# Fitting a minibinder to a strand edge of HypA

An exposed β-strand edge offers a binder backbone hydrogen bonds, but water satisfies those groups too, so recognition also depends on the surrounding side chains. On the hydrogenase maturation factor HypA from Helicobacter, such an edge lay among a mixture of nonpolar, acidic and basic residues, and a 64-residue minibinder had to accommodate them all. Nobody measured binding here: every structure and outcome came from a computational prediction.

Target sequence: MHEYSVVNDLLEQCDMYARDNNALCVERIIISIGERSAIEPSLLLSAFETFKQESRFCAKAELEIQIQKVKLQCYDCGAEFEVEALDYASCKQCGTQNVKIIAGSDMLLLSIEMNVEDNVENM

Starting binder: NVDLLAVREAIKYFRERISEKAFQKFLKRLAKVKNQKEFEEVVEKFKRYIATLKVRRARVEVHQ

Structure prediction before any mutation:
Amino acid sequence: MHEYSVVNDLLEQCDMYARDNNALCVERIIISIGERSAIEPSLLLSAFETFKQESRFCAKAELEIQIQKVKLQCYDCGAEFEVEALDYASCKQCGTQNVKIIAGSDMLLLSIEMNVEDNVENM
Amino acid sequence: NVDLLAVREAIKYFRERISEKAFQKFLKRLAKVKNQKEFEEVVEKFKRYIATLKVRRARVEVHQ
């Protein structure tokens, strides 16, 4: 399942940050999911709750999902705007169809909250 | 002459309770141990480390 692969990659990335920061554990993982990313948030969360149990650092982490709206940019007038009424093809400022998607097509890891050791250097 | 079962148990114990950086320091000290007394001194040192452990909350911003 696509969401399982995405979760495994996310957890590996979080584990790397935890090691690099002398973490004891990861408490919160904040991601954005684009509306057109082809990732279902409820399925991703379910997969996360299953696979986090095998993670050294993330077993008790909470996943926070922020939904990123699709944004378009007009090639003709340069306007940037969020998509309304499922219209992915038209500039709402000048009416042209010469537009591109500039946000809302990806999943991104935004931040990781951890408990870290302060005194490891004193050993 | 060091108790190998005790060594394995100590490795499992500390791996779960300290950061990877601290754990590597434990392993380096463990590698220098020559007898049971030295082993017990390393274990006691790291038990004291856990008892005095200072933990802070950190936030890492990841830029995609």

In the starting model, the binder's C-terminal strand and tail paired with the target from L110 to D118, while its helices and loops met target R56 and the target's C-terminal end. Each variant was compared with the parent, meaning the best design up to that point.

## Y49->L

Binder Y49, in the third helix, lay against target E117, N119, V120 and M123, hydrogen bonding to E117 and the V120 backbone. With leucine there, the variant scored below the parent and was dropped. It could not be placed reliably on the target. Leucine lacks both the ring and the hydroxyl, and either loss may have mattered.

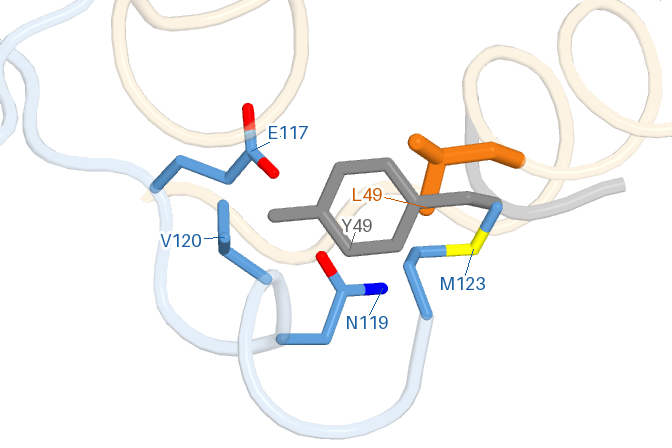
Y49->L, with the old side chain in gray, the new one in orange, and target E117, N119, V120 and M123 in blue. These views use one predicted model apiece and draw its polar contacts as dashes; the description keeps to bonds found in a majority of the models.

## R15->Y

In the first helix, binder R15 hydrogen bonded through its backbone to target R56, with the two positive charges close together. The tyrosine variant scored far above the parent and replaced it. Y15 kept the backbone bond and packed against target R56, while binder H63 picked up a contact with target L108. The substitution probably exchanged repulsion for favorable contact between a ring and an arginine.

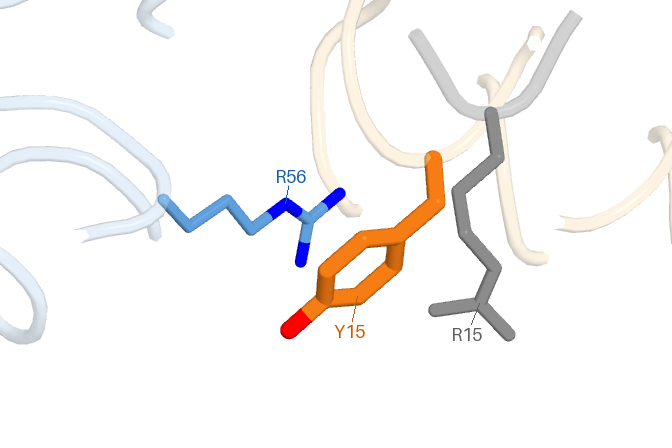
R15->Y beside target R56.

## F46->L

Binder F46, in the third helix, rested on target M123. Leucine scored about level with the parent, so phenylalanine stayed. L46 still reached M123, suggesting that a smaller nonpolar group could serve. Among other shifts, binder A22 also met that methionine and binder K25 formed a salt bridge with target E121, with no net benefit.

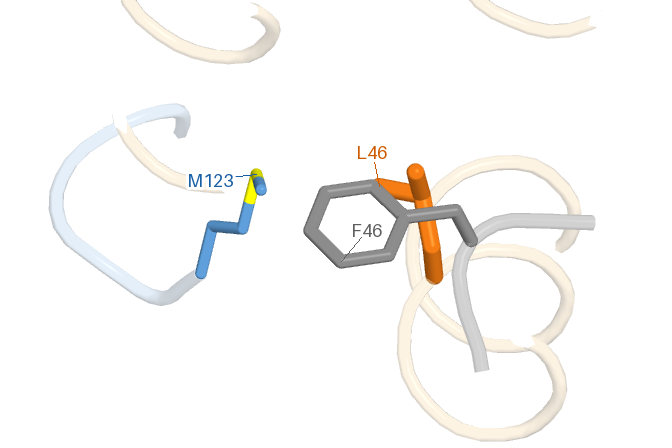
F46->L next to target M123.

## S19->K

Binder S19, in the loop after the first helix, touched target N22 and held target E117 through backbone and side-chain hydrogen bonds. A lysine here scored below the parent and was not kept. K19 formed a salt bridge with E117, but both hydrogen bonds disappeared, and binder K21 lost its contacts with target N22, V120 and E121. The new ion pair apparently could not repay the disruption of the network around the small serine.

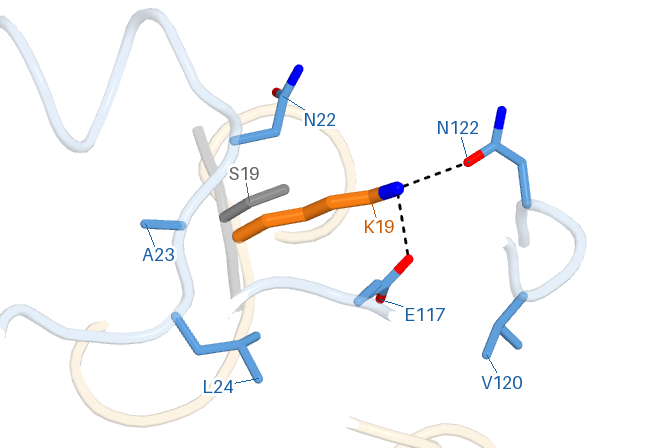
S19->K among target N22, A23, L24, E117, V120 and N122.

## R59->Q

From the binder strand, R59 lay across target S111 and E113, hydrogen bonding to the first and forming a salt bridge with the second. The glutamine variant scored below the parent, and arginine remained. Q59 retained the hydrogen bond and the packing against E113, but lost the salt bridge and the packing against S111. These contacts alone did not establish the cause of the decline.

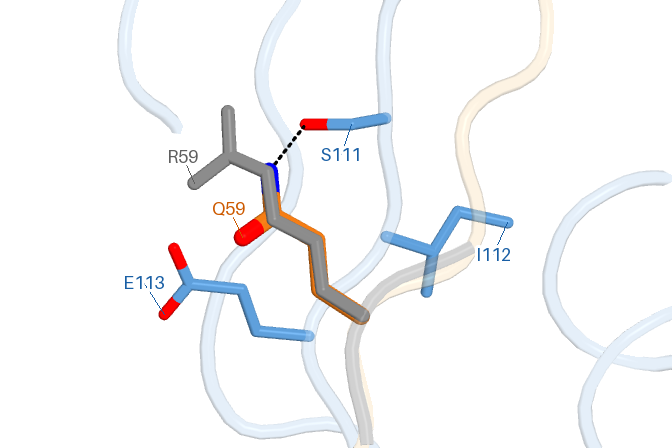
R59->Q with target S111, I112 and E113.

## R17->F

Binder R17, in the first helix, only grazed target L24. Its replacement by phenylalanine scored below the parent and was discarded. F17 was just as peripheral, so the interface offered no explanation. A nonpolar ring may simply have suited this part of the helix less well.

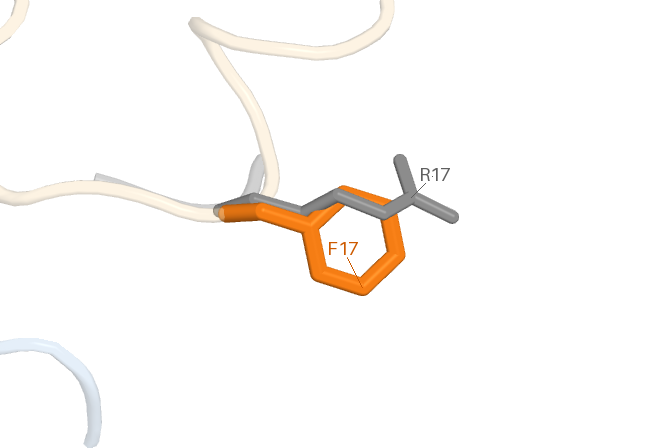
R17->F, with no target residue near enough to be drawn.

## V62->I

In the binder's tail, V62 nestled against target Y17, L109 and I112 and paired with the backbone of target L110. Isoleucine scored much like the parent and was not adopted. It preserved those interactions and added target S111, while binder H63 slipped off target L108. There seemed to be room for an extra carbon but little reward for it.

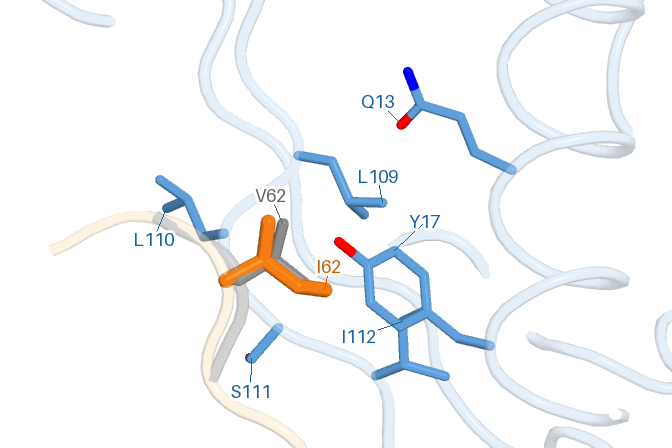
V62->I amid target Q13, Y17, L109, L110, S111 and I112.

## Y15->W

Binder Y15 engaged target R56 through both packing and a backbone hydrogen bond. Enlarging it to tryptophan gave a variant that scored below the parent, so tyrosine stayed. Both interactions survived, and the backbone of binder I18 gained a bond to the same arginine. The contacts did not account for the drop, though the bulkier indole may have fitted less comfortably.

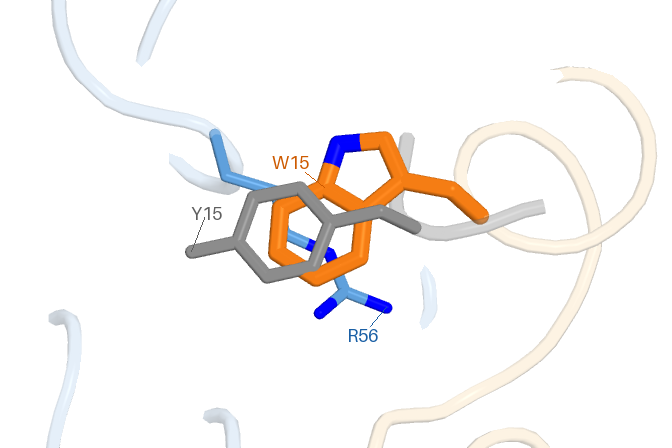
Y15->W alongside target R56.

## A58->N

Binder A58 sat mid-strand, its backbone paired with target M114 and its methyl group against target V116. Asparagine scored far below the parent and was rejected. The prediction gave no dependable arrangement of the complex. A larger, polar side chain with a low preference for β-structure probably suited this nonpolar spot poorly and may have unsettled the strand pairing.

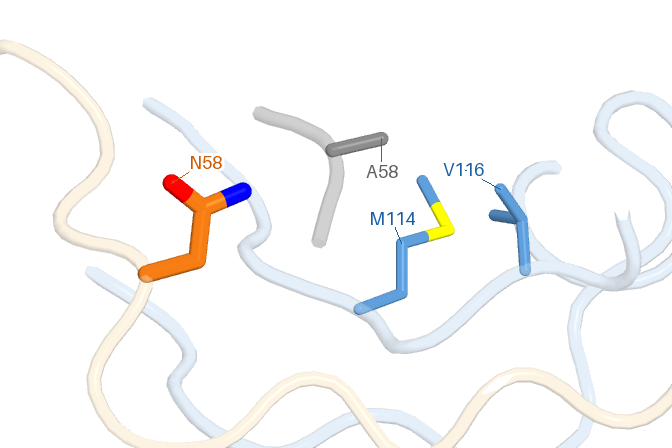
A58->N laid onto the parent's pose, with target M114 and V116.

## V60->A

Farther along the strand, binder V60 contacted target Y17 and M114 and bonded to the backbone of target I112. Trimmed to alanine, the variant scored below the parent, and valine was retained. A60 kept the backbone bond and still touched Y17 but no longer reached M114. The lost nonpolar packing, perhaps with alanine's weaker strand preference, was the likely cost.

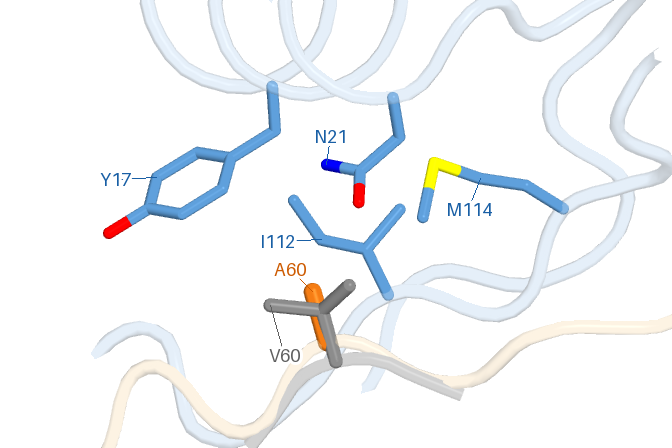
V60->A near target Y17, N21, I112 and M114.

## T52->S

At the end of the third helix, binder T52 made a backbone hydrogen bond to target N119. Serine scored on a par with the parent, which stood unchanged. The bond persisted, and binder E20 gained packing against target R56. Threonine's methyl group appeared dispensable, as one might expect for a main-chain contact.

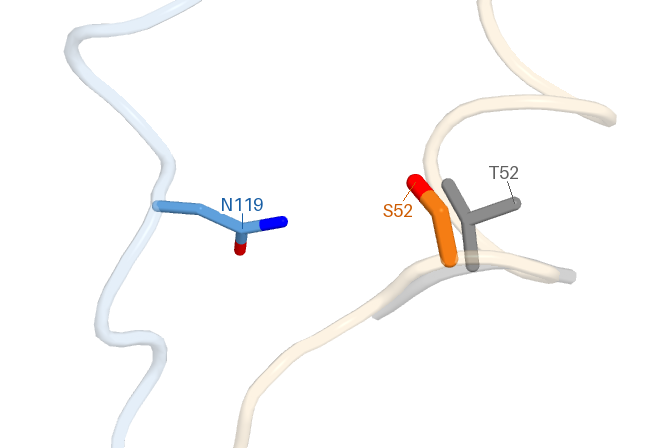
T52->S beside target N119.

## K54->F

Binder K54, in the loop leading into the strand, used its backbone to bond with target D118 and N119. The phenylalanine variant scored below the parent and was set aside. Only the bond to D118 remained. The ring may have shifted the loop, and it also removed a positive charge from an acidic neighborhood.

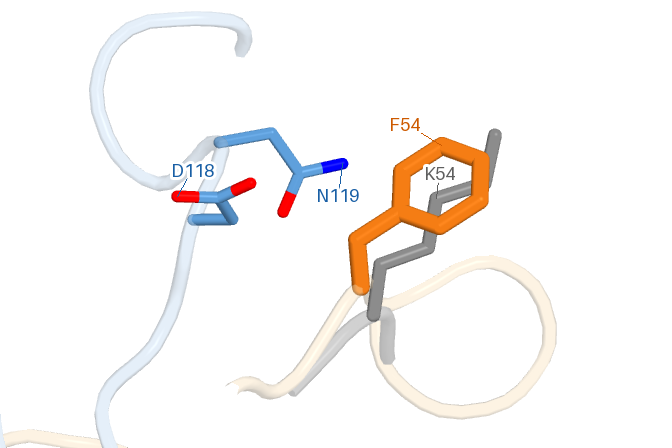
K54->F with target D118 and N119.

## H63->I

Near the binder's C terminus, H63 leaned on target L108 and L110 and made backbone bonds with target L109 and L110. Isoleucine scored about the same as the parent and was not carried forward. I63 had no persistent contact, but binder V62 now packed against target L110, and binder Q64 engaged target L108 and L109. The tail seemed able to compensate by rearranging.

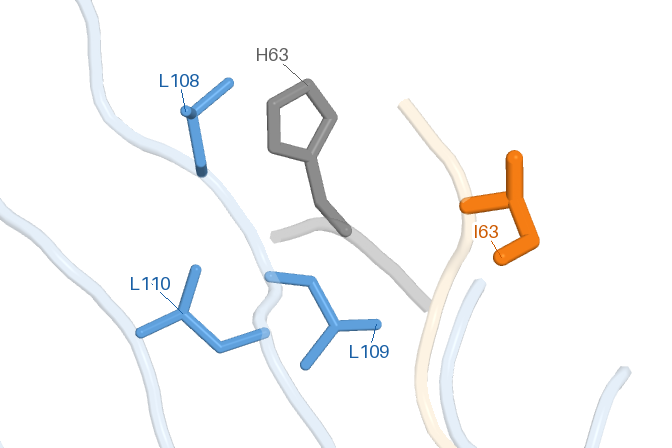
H63->I near target L108, L109 and L110.

## L53->R

Binder L53, in the loop after the third helix, lay against target L24 and E117. With arginine in its place, the variant scored above the parent and became the new parent. R53 kept both contacts and added a salt bridge to E117. Elsewhere, the binder I18 backbone bonded to target R56, and binder H63 left target L108. Arginine likely suited this mixed surface because its aliphatic stem could cover the leucine while its charged tip met the carboxylate.

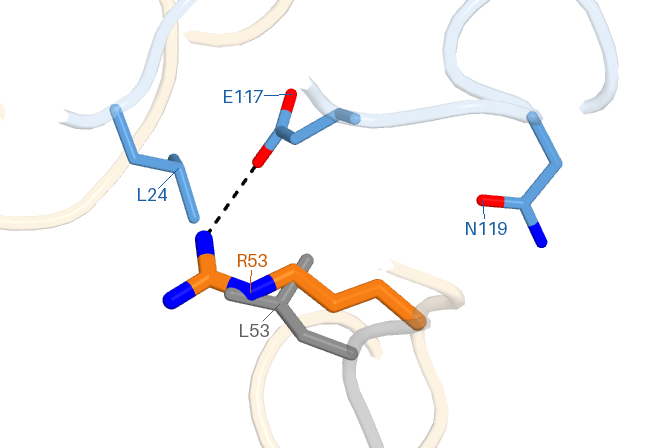
L53->R with target L24, E117 and N119.

## Y15->Q

In the new parent, binder Y15 still rested against target R56 and bonded to it through the backbone. Glutamine scored below this parent and was dropped. The hydrogen bond remained but the packing vanished, which suggested that the ring contributed something beyond being uncharged.

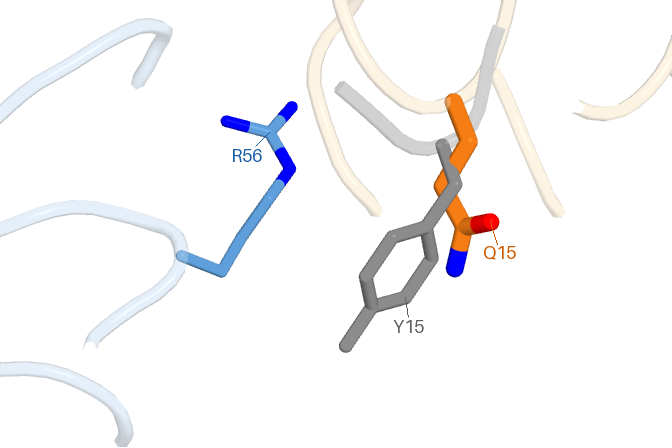
Y15->Q next to target R56.

## Y15->F

Phenylalanine removed just the hydroxyl from binder Y15, the residue lying against target R56. This variant scored roughly even with the parent, leaving tyrosine in place. F15 preserved both the packing and the backbone bond, so the six-membered ring appeared to matter more than its hydroxyl.

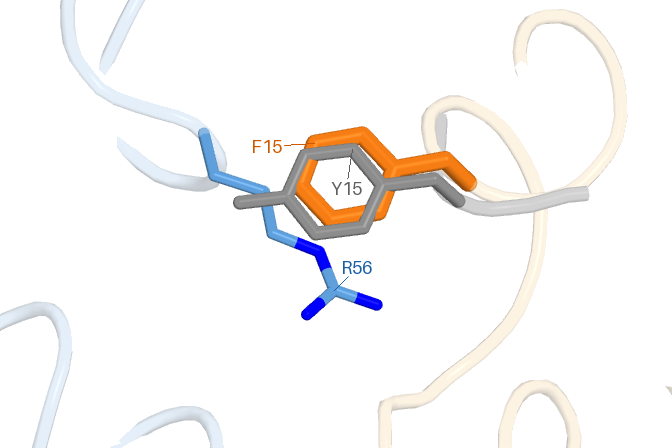
Y15->F with target R56.

## R59->V

Binder R59 still made its hydrogen bond to target S111 and its salt bridge to target E113. The valine variant scored about level with the parent and was not taken up. V59 merely packed against E113, and the salt bridge from binder R57 to target E27 was lost as well. A charge at position 59 was therefore apparently not essential. Valine's strong strand preference may have compensated where glutamine could not, although the two were tested in different parents.

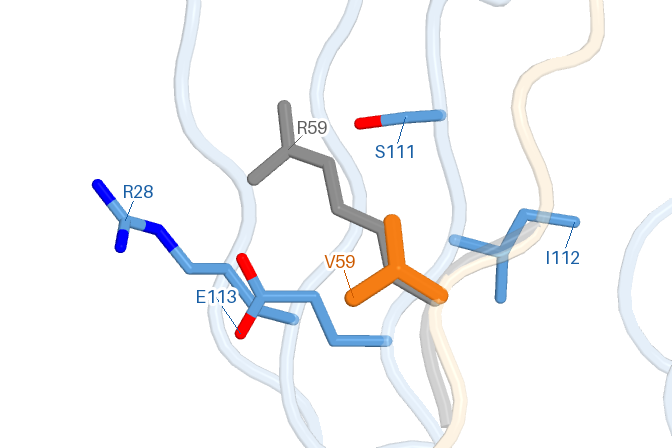
R59->V among target R28, S111, I112 and E113.

## Y15->R

This substitution returned binder Y15, with its packing and backbone bond to target R56, to the original arginine. The variant scored far below the parent and was rejected. R15 hardly reached target R56, binder I18 lost its bond to that residue, and binder E20 came away from target R19. Repulsion between the arginines, together with the missing ring, was the likeliest cause.

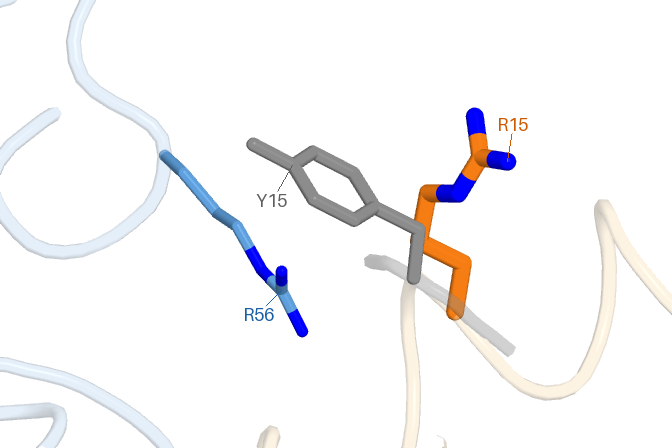
Y15->R alongside target R56.

## V55->L

At the start of the binder strand, V55 touched target L24 and N115. Leucine scored below the parent, so valine stayed. L55 held both contacts and also reached target E117, leaving no lost contact to blame. A compact β-branched residue may have supported the strand better, or leucine may have crowded the groups around E117.

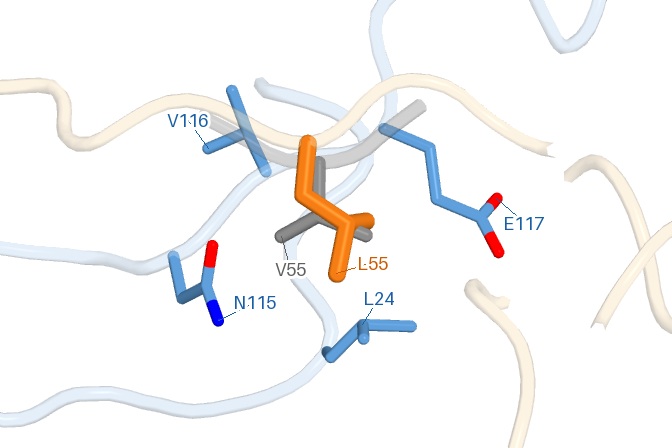
V55->L with target L24, N115, V116 and E117.

## The resulting design: R15->Y/L53->R

The best design carried R15->Y/L53->R. It scored far above the starting binder, and its interface was predicted with confidence.

Final binder: NVDLLAVREAIKYFYERISEKAFQKFLKRLAKVKNQKEFEEVVEKFKRYIATRKVRRARVEVHQ

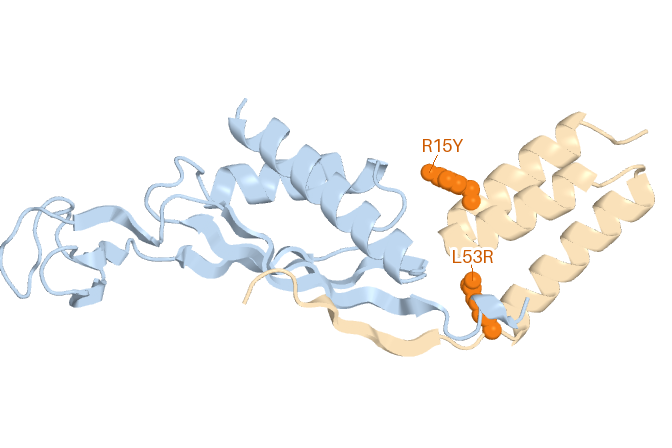
The whole final complex, with the target in pale blue, the binder in pale orange and the side chains of R15->Y/L53->R as orange spheres.

## What this target wants from a binder

The predictions favored a binder strand paired with the target's edge and lined with compact nonpolar side chains: valine at 55 against target L24, alanine at 58 against target V116, valine at 60 against target Y17 and M114, and valine or isoleucine at 62. Asparagine at 58 was especially costly, and shrinking position 60 or lengthening 55 was also disfavored.

Opposite target R56, they favored tyrosine or phenylalanine at binder position 15. Tryptophan and glutamine did less well, and arginine was the residue most to avoid. Around target E117, the preferred binder residues were a small hydrogen-bonding serine at 19, tyrosine at 49 and arginine at 53, which added a complementary charge without giving up packing.

Binder positions 46, 52 and 63 tolerated the substitutions tried, and 59 accepted valine but not glutamine, whereas phenylalanine was disfavored at 17 and 54. A new salt bridge was not sufficient in itself: with the same target glutamate as partner, the predictions favored one that preserved the neighboring contacts and disfavored one that displaced them.